User: The target is the nitrogen fixation protein NifQ from a Magnetococcales bacterium.

Target sequence: MYSMVISDLFYLTQPALGLGSPNPGFVSQMLESQRQGRSAMPLRLGLAKTAFVRMIRYYRLEKKPAPGWDIPQQHPSFMPERNDLLHLLHDHRTVPHHEAQWMATIVVTACSGSDHLWSDLGLRHRDDLSRLLLHNFRTLAQRNTGDMKWKKFLYRQLWEQEGFSLCAAPSCHVCPDCPPCFGLEHPVAQ

Starting binder sequence: SKRLRRVMKKFLKKNLKKIGGFKELLKELKKFLRKEGFTEEEIKNIPFEFFEELTQEVKEDEDFN

This is the structural model for those sequences.
Amino acid sequence: MYSMVISDLFYLTQPALGLGSPNPGFVSQMLESQRQGRSAMPLRLGLAKTAFVRMIRYYRLEKKPAPGWDIPQQHPSFMPERNDLLHLLHDHRTVPHHEAQWMATIVVTACSGSDHLWSDLGLRHRDDLSRLLLHNFRTLAQRNTGDMKWKKFLYRQLWEQEGFSLCAAPSCHVCPDCPPCFGLEHPVAQ
Amino acid sequence: SKRLRRVMKKFLKKNLKKIGGFKELLKELKKFLRKEGFTEEEIKNIPFEFFEELTQEVKEDEDFN
């Protein structure tokens, strides 16, 4: 009871940094999870050192990064879709440019993981990811009316942008030629 | 559509690791399908999940010897 109600009020009443933005709470949560080994995120959440320092300072989270966060970043895993996803998210930003850049980089970094996107990010629940996306990338996030898994949804948006249609059936759940709408995040091969 | 599956799988085997952007990969896929004689209507109506399934099959074949 205490944490859920107060977390909602905290987001609504959080002062001035980001002008009432819930983003400090999301970042704090992700850093805590990363420190505890409960996420797939790298030490700086996929941000370059300079950008990470700016974000931490901006959100006043200087005490949250794990020890060793400043070690030189290793080259990220192969992700040819990275820039396409970054552009997709950035084109739908509903926060200041620098916050959108940070949050888009964090989300896309987690897309290379093998679990649910919210879990790989180190968020507590799918609903936290939904709130993050609705705050930072509202017009894109509002398109997920079918409650599709967020990672699959993002890739389907890129597909549609290239002139391919979405499934022609009334919904993906009933489309006979459609595998489950929850795509590559599902266990596939047995 | 056995022909579509075969043609797309051939494209993906050749290009999946070569092309450095998802949208660029999709643009090249459309060019390839047009050259193979598929109509714009046929290309437009390819389900994402069909592409996703084929991509996973190709990755599994190539990742493991």

Expert: All structures and binding effects discussed here are inferred by computation, not observed.

User: True or false: the substitution L26E would boost the binder's affinity for the target.

Expert: False; predicted affinity drops sharply. L26, in the binder's second helix, rests against the target's W159, E162 and F164. With glutamate, no reliable binding arrangement emerges. A negative charge probably fits poorly between aromatic rings and another acid.

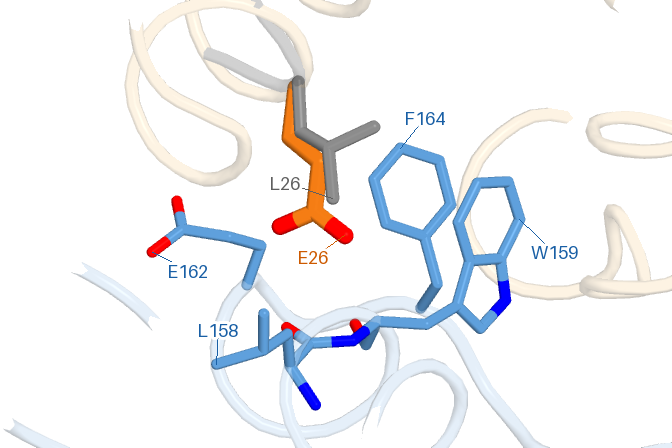
L26E laid onto the earlier pose near target L158, W159, E162 and F164, with the old side chain gray, the new one orange and target residues blue. The close-ups each come from a single predicted structure, whose polar contacts are dashed; a bond that most other predictions lack is treated as absent in the text.

User: What would you expect N45F, in the third helix, to do to binding strength?

Expert: Probably strengthen it. The asparagine only grazes the target's S165, whereas phenylalanine lies against S165, A169 and P170, and the binder shifts position. The ring plausibly covers loop surface that the smaller, polar residue leaves unused. N45F enters the baseline, the best design so far.

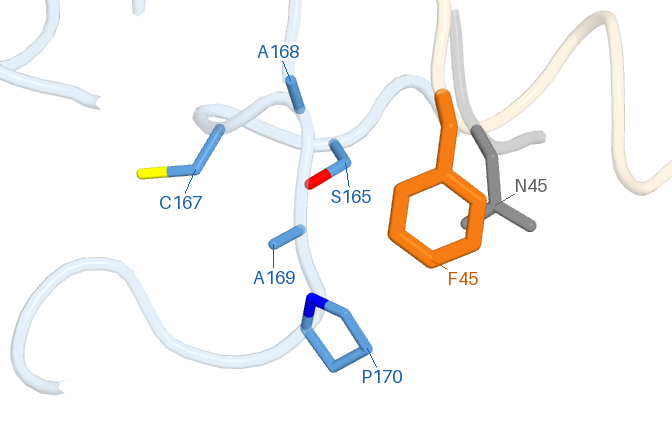
N45F beside target S165, A169 and P170.

User: Tell me whether F22Y affects how the binder binds.

Expert: It seems to: predicted binding weakens, so F22 stays. This second-helix ring contacts the target's E81, Y155 and L158, while its backbone hydrogen-bonds to D84. Tyrosine keeps all that and also presses on D84, but binder I46 loses touch with target F164. The hydroxyl may be awkward to accommodate.

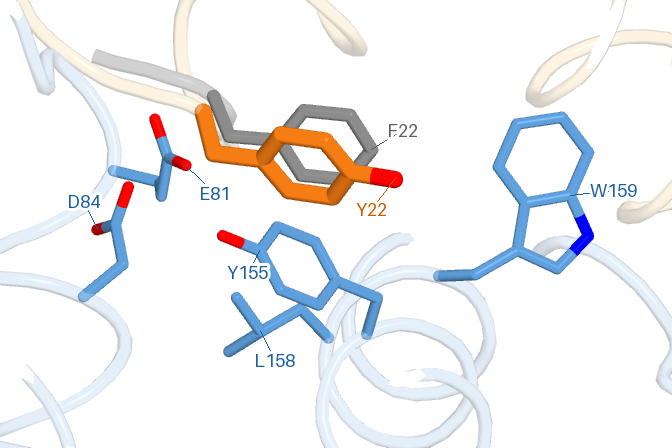
F22Y among target E81, D84, Y155 and L158.

User: What is the expected affinity change for G20N?

Expert: An increase. In the loop before the binder's second helix, glycine hardly reaches the target's P80, while asparagine settles against it. That added contact may explain the gain. The baseline is now G20N/N45F.

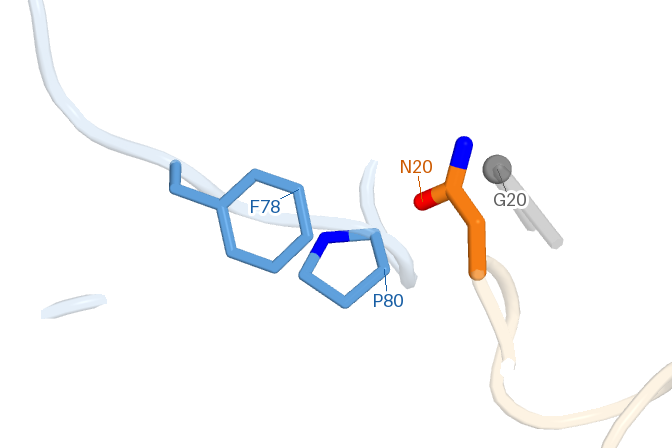
G20N near target F78 and P80.

User: True or false: L26Y would raise affinity.

Expert: False; computed affinity falls steeply. Leucine's fit against the target's W159, E162 and F164 gives way to no dependable pose at all. Tyrosine may be too bulky for the space, and leucine is retained.

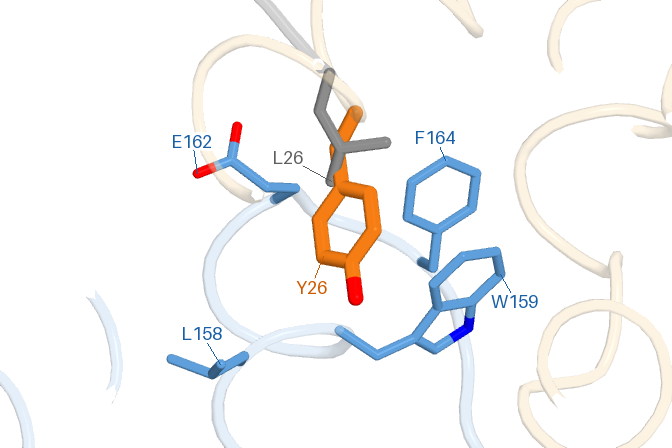
L26Y with target L158, W159, E162 and F164.

User: What should F48Y, in the fourth helix, do to the strength of binding?

Expert: Probably strengthen it. Both rings lie against the target's K152, Y155, R156 and W159, and binder E52 actually loses its packing on K152, so the contacts don't explain the gain. A hydroxyl might suit the charged neighbors. The baseline becomes G20N/N45F/F48Y.

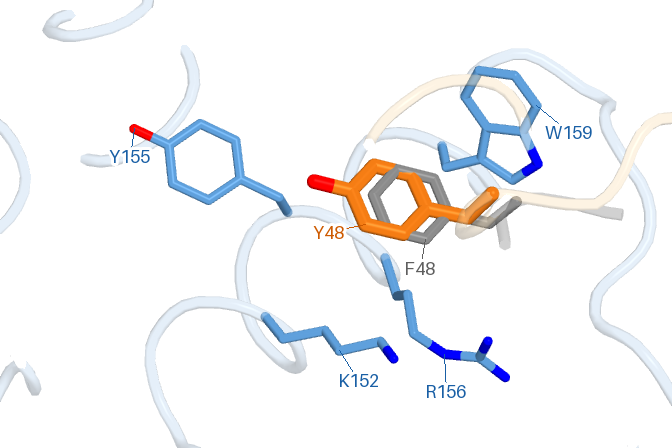
F48Y among target K152, Y155, R156 and W159.

User: Does E52L, in the same helix, affect binding?

Expert: It seems to: modelled binding weakens greatly, and E52 stays. The glutamate only brushes the target's K152, and leucine makes no lasting contact. Elsewhere, binder F22 leaves target Y155, and binder I46 loses its backbone hydrogen bond to target W159. Even a loosely placed acid may help by offsetting the nearby positive charge.

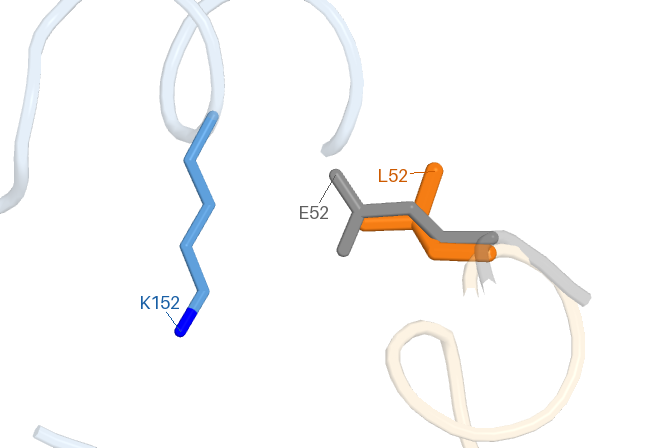
E52L near target K152.

User: What affinity change is expected for K27E?

Expert: A large decrease. This second-helix lysine lies against the target's E162, so the substitution brings two negative charges together, and repulsion probably drives the shift in pose. Binder F22 trades target Y155 for D84, and binder F45 reaches target F182, but binder K23 loses its packing on target D84 and its hydrogen bond to Q161. K27 is kept.

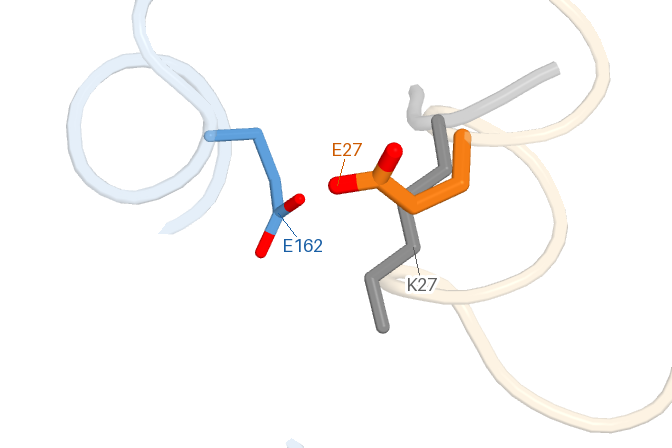
K27E beside target E162.

User: True or false: G21L would improve affinity.

Expert: False; predicted affinity goes far down. This loop glycine forms a backbone-to-backbone hydrogen bond with the target's P80, which leucine scarcely touches. The binder's F22 and K23 also come away from target Y155 and D84, and binder K30 loses its salt bridge to target E162. A side chain probably obstructs the close backbone approach, so glycine remains.

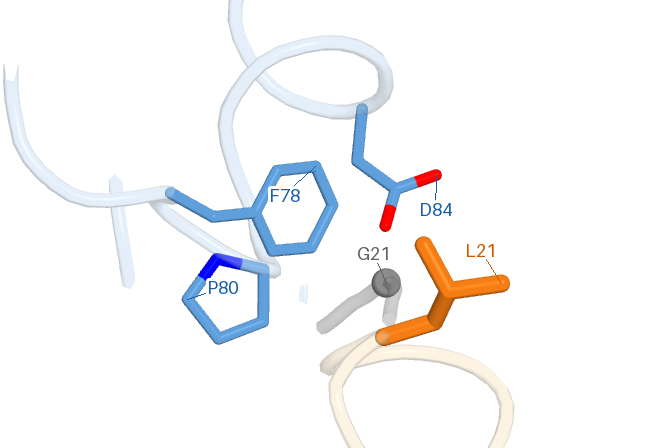
G21L near target F78, P80 and D84.

User: What would you expect from I43W, in the third helix?

Expert: Probably weaker binding. Isoleucine and tryptophan both rest on the target's F164, so the larger ring finds no new partner. The contacts offer no clear cause for the decline, and the baseline keeps I43.

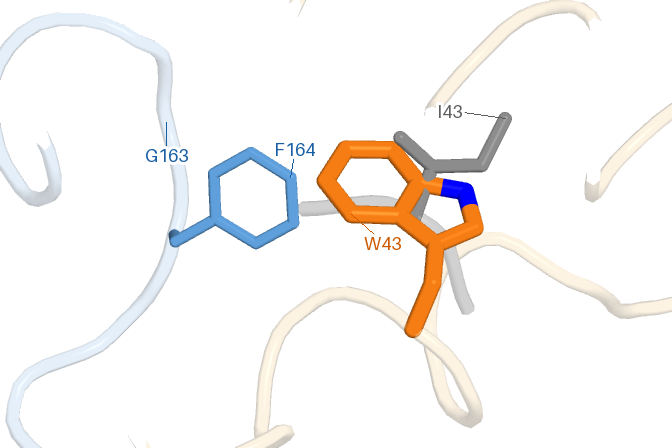
I43W beside target G163 and F164.

User: Tell me whether E49Y changes binding.

Expert: It seems to: predicted binding is much weaker. From the fourth helix, E49 forms salt bridges with the target's K152 and R156. Neutral tyrosine cannot replace them, and the variant has no convincing pose. That charge pairing looks important, and it stays.

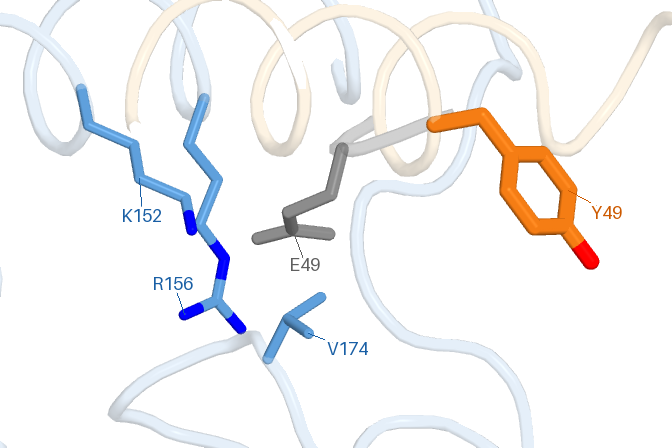
E49Y near target K152 and R156.

User: What is the expected affinity change for L26Y, now that the baseline includes F48Y?

Expert: A large decrease again. This time there is a pose, with tyrosine contacting the target's L158 as well as W159, E162 and F164, but the binder is displaced. Its K17 reaches target F78 and its F22 swaps target L158 for P80, while its K23 loses packing on target D84 and the hydrogen bond to Q161. The ring seems to fit only at its neighbors' expense, so L26 stays.

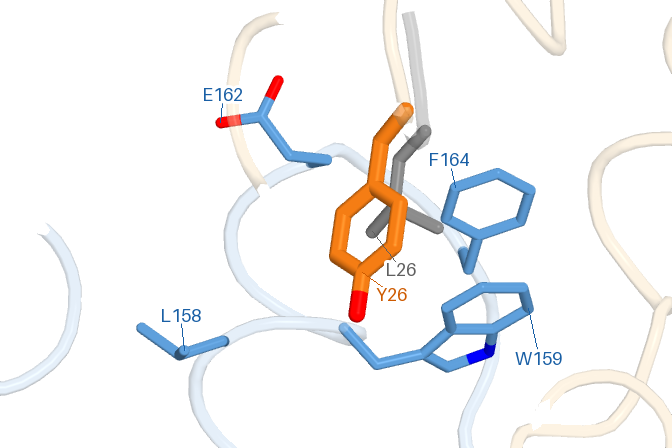
L26Y among target L158, W159, E162 and F164.

User: True or false: G21M would boost affinity.

Expert: False; modelled affinity drops a long way. Like leucine, methionine gives up the backbone hydrogen bond to the target's P80. The packing of binder F22 on target Y155 and the salt bridge from binder K30 to target E162 disappear again. Even a flexible side chain seems unwelcome, and glycine is retained.

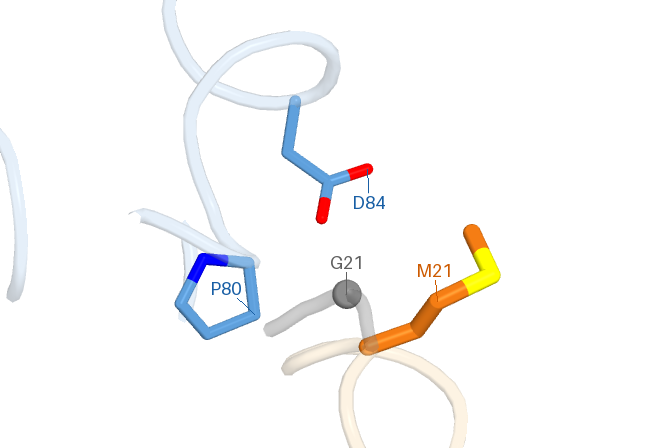
G21M near target P80 and D84.

User: What would F51Y do to binding strength, if anything?

Expert: Probably nothing. Either ring reaches from the fourth helix to the target's W159. Binder F22 loses contact with target Y155, evidently at little cost here. The hydroxyl brings no apparent benefit, so the baseline keeps F51.

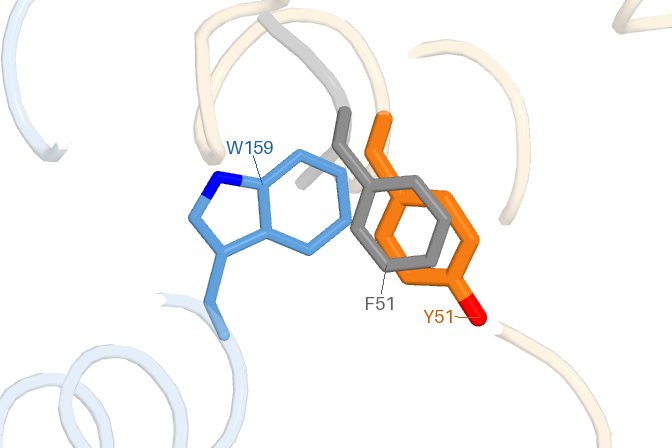
F51Y beside target W159.

User: Does K30N affect how the binder binds?

Expert: It seems to: computed binding weakens severely. This second-helix lysine lies along the target's E162 and F164, forming a salt bridge with E162 and a hydrogen bond to its backbone. With asparagine, no trustworthy pose appears, probably because it lacks both the reach and the charge. K30 remains.

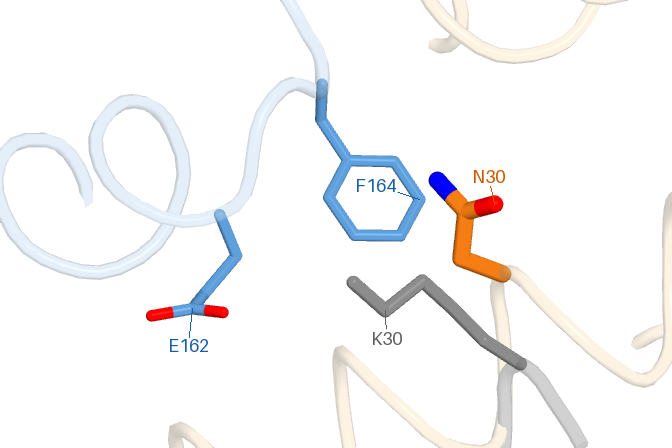
K30N near target E162 and F164.

User: What affinity change would you expect for L26I?

Expert: A decrease, though milder than with glutamate or tyrosine. Isoleucine keeps the contacts with the target's W159, E162 and F164, but the binder moves. Its F22 leaves target Y155 for D84, W159 and E162, and its K23 loses packing on target D84 and the hydrogen bond to Q161. Isoleucine branches closer to the backbone, which suggests that shape matters as well as hydrophobicity. Leucine stays.

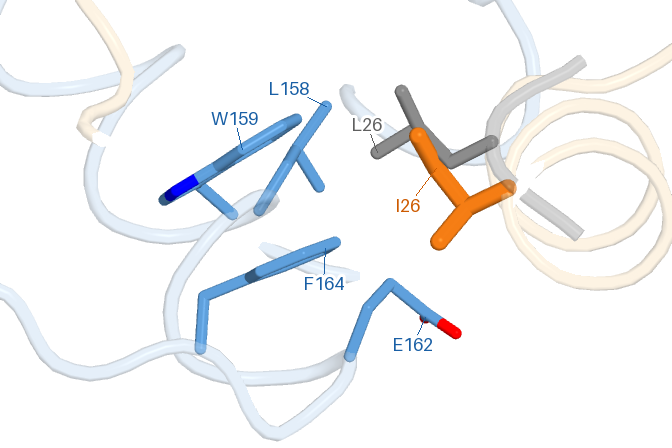
L26I among target L158, W159, E162 and F164.

User: True or false: I19M would increase affinity.

Expert: False; predicted affinity stays about level. This loop isoleucine only skims the target's P80, and methionine skims F78 and P80. Neither packs firmly, which may be why the exchange matters little. I19 is kept.

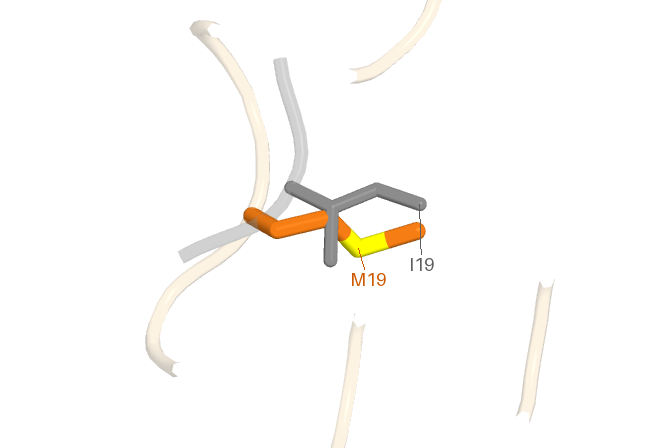
I19M, with no target residue close enough to be drawn.

User: What would you expect Y48R to do to binding?

Expert: Probably weaken it greatly. Tyrosine nestles among the target's K152, Y155, R156 and W159, whereas arginine yields no credible pose. It removes the aromatic ring and brings positive charge toward a lysine and an arginine, and either could be responsible. Y48 stays.

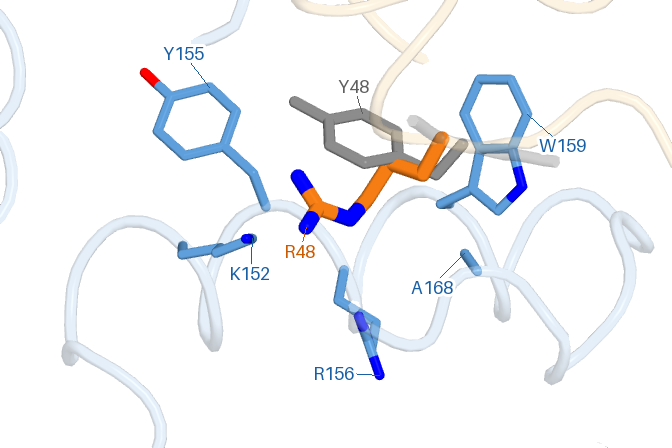
Y48R with target K152, Y155, R156 and W159.

User: Which design comes out best overall?

Expert: G20N/N45F/F48Y, which is predicted to bind far better than the starting design and has a confidently modelled interface.

Final binder sequence: SKRLRRVMKKFLKKNLKKINGFKELLKELKKFLRKEGFTEEEIKFIPYEFFEELTQEVKEDEDFN

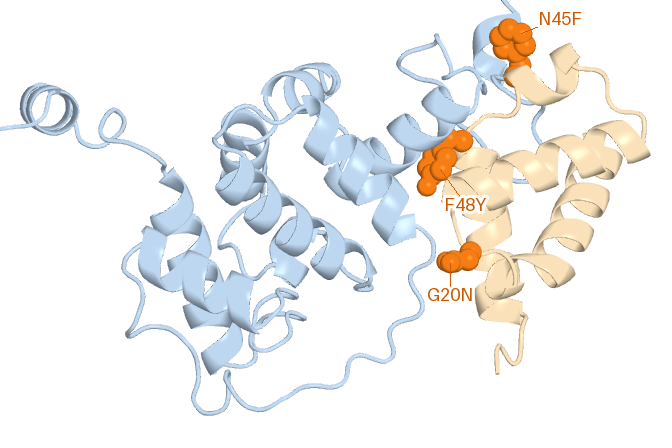
The final complex, with the target pale blue, the binder pale orange and the side chains of G20N/N45F/F48Y as orange spheres.

User: What does this target want from a binder?

Expert: The predictions favor a hydrophobic center around the target's W159 and F164, supplied by the binder's L26, I43, I46, Y48 and F51. Fit appears to matter more than bulk: leucine beats every alternative tried at 26, and isoleucine beats tryptophan at 43. Among the binder's rings, the models prefer phenylalanine at 22 and tyrosine at 48, and accept either at 51.

Around that center, they favor complementary charges. Binder K27 and K30 face target E162, and binder K23 engages target D84 and Q161. The target's basic K152 and R156 pair with binder E49, with binder E52 nearby.

At the edges, the predictions favor asparagine at 20 and glycine at 21 beside the target's P80, and phenylalanine at 45 against its S165, where binder K44 adds backbone hydrogen bonding. They argue against a bulky side chain at 21, an acid at 26 or 27, a short neutral residue at 30, arginine at 48, and giving up the acids at 49 and 52.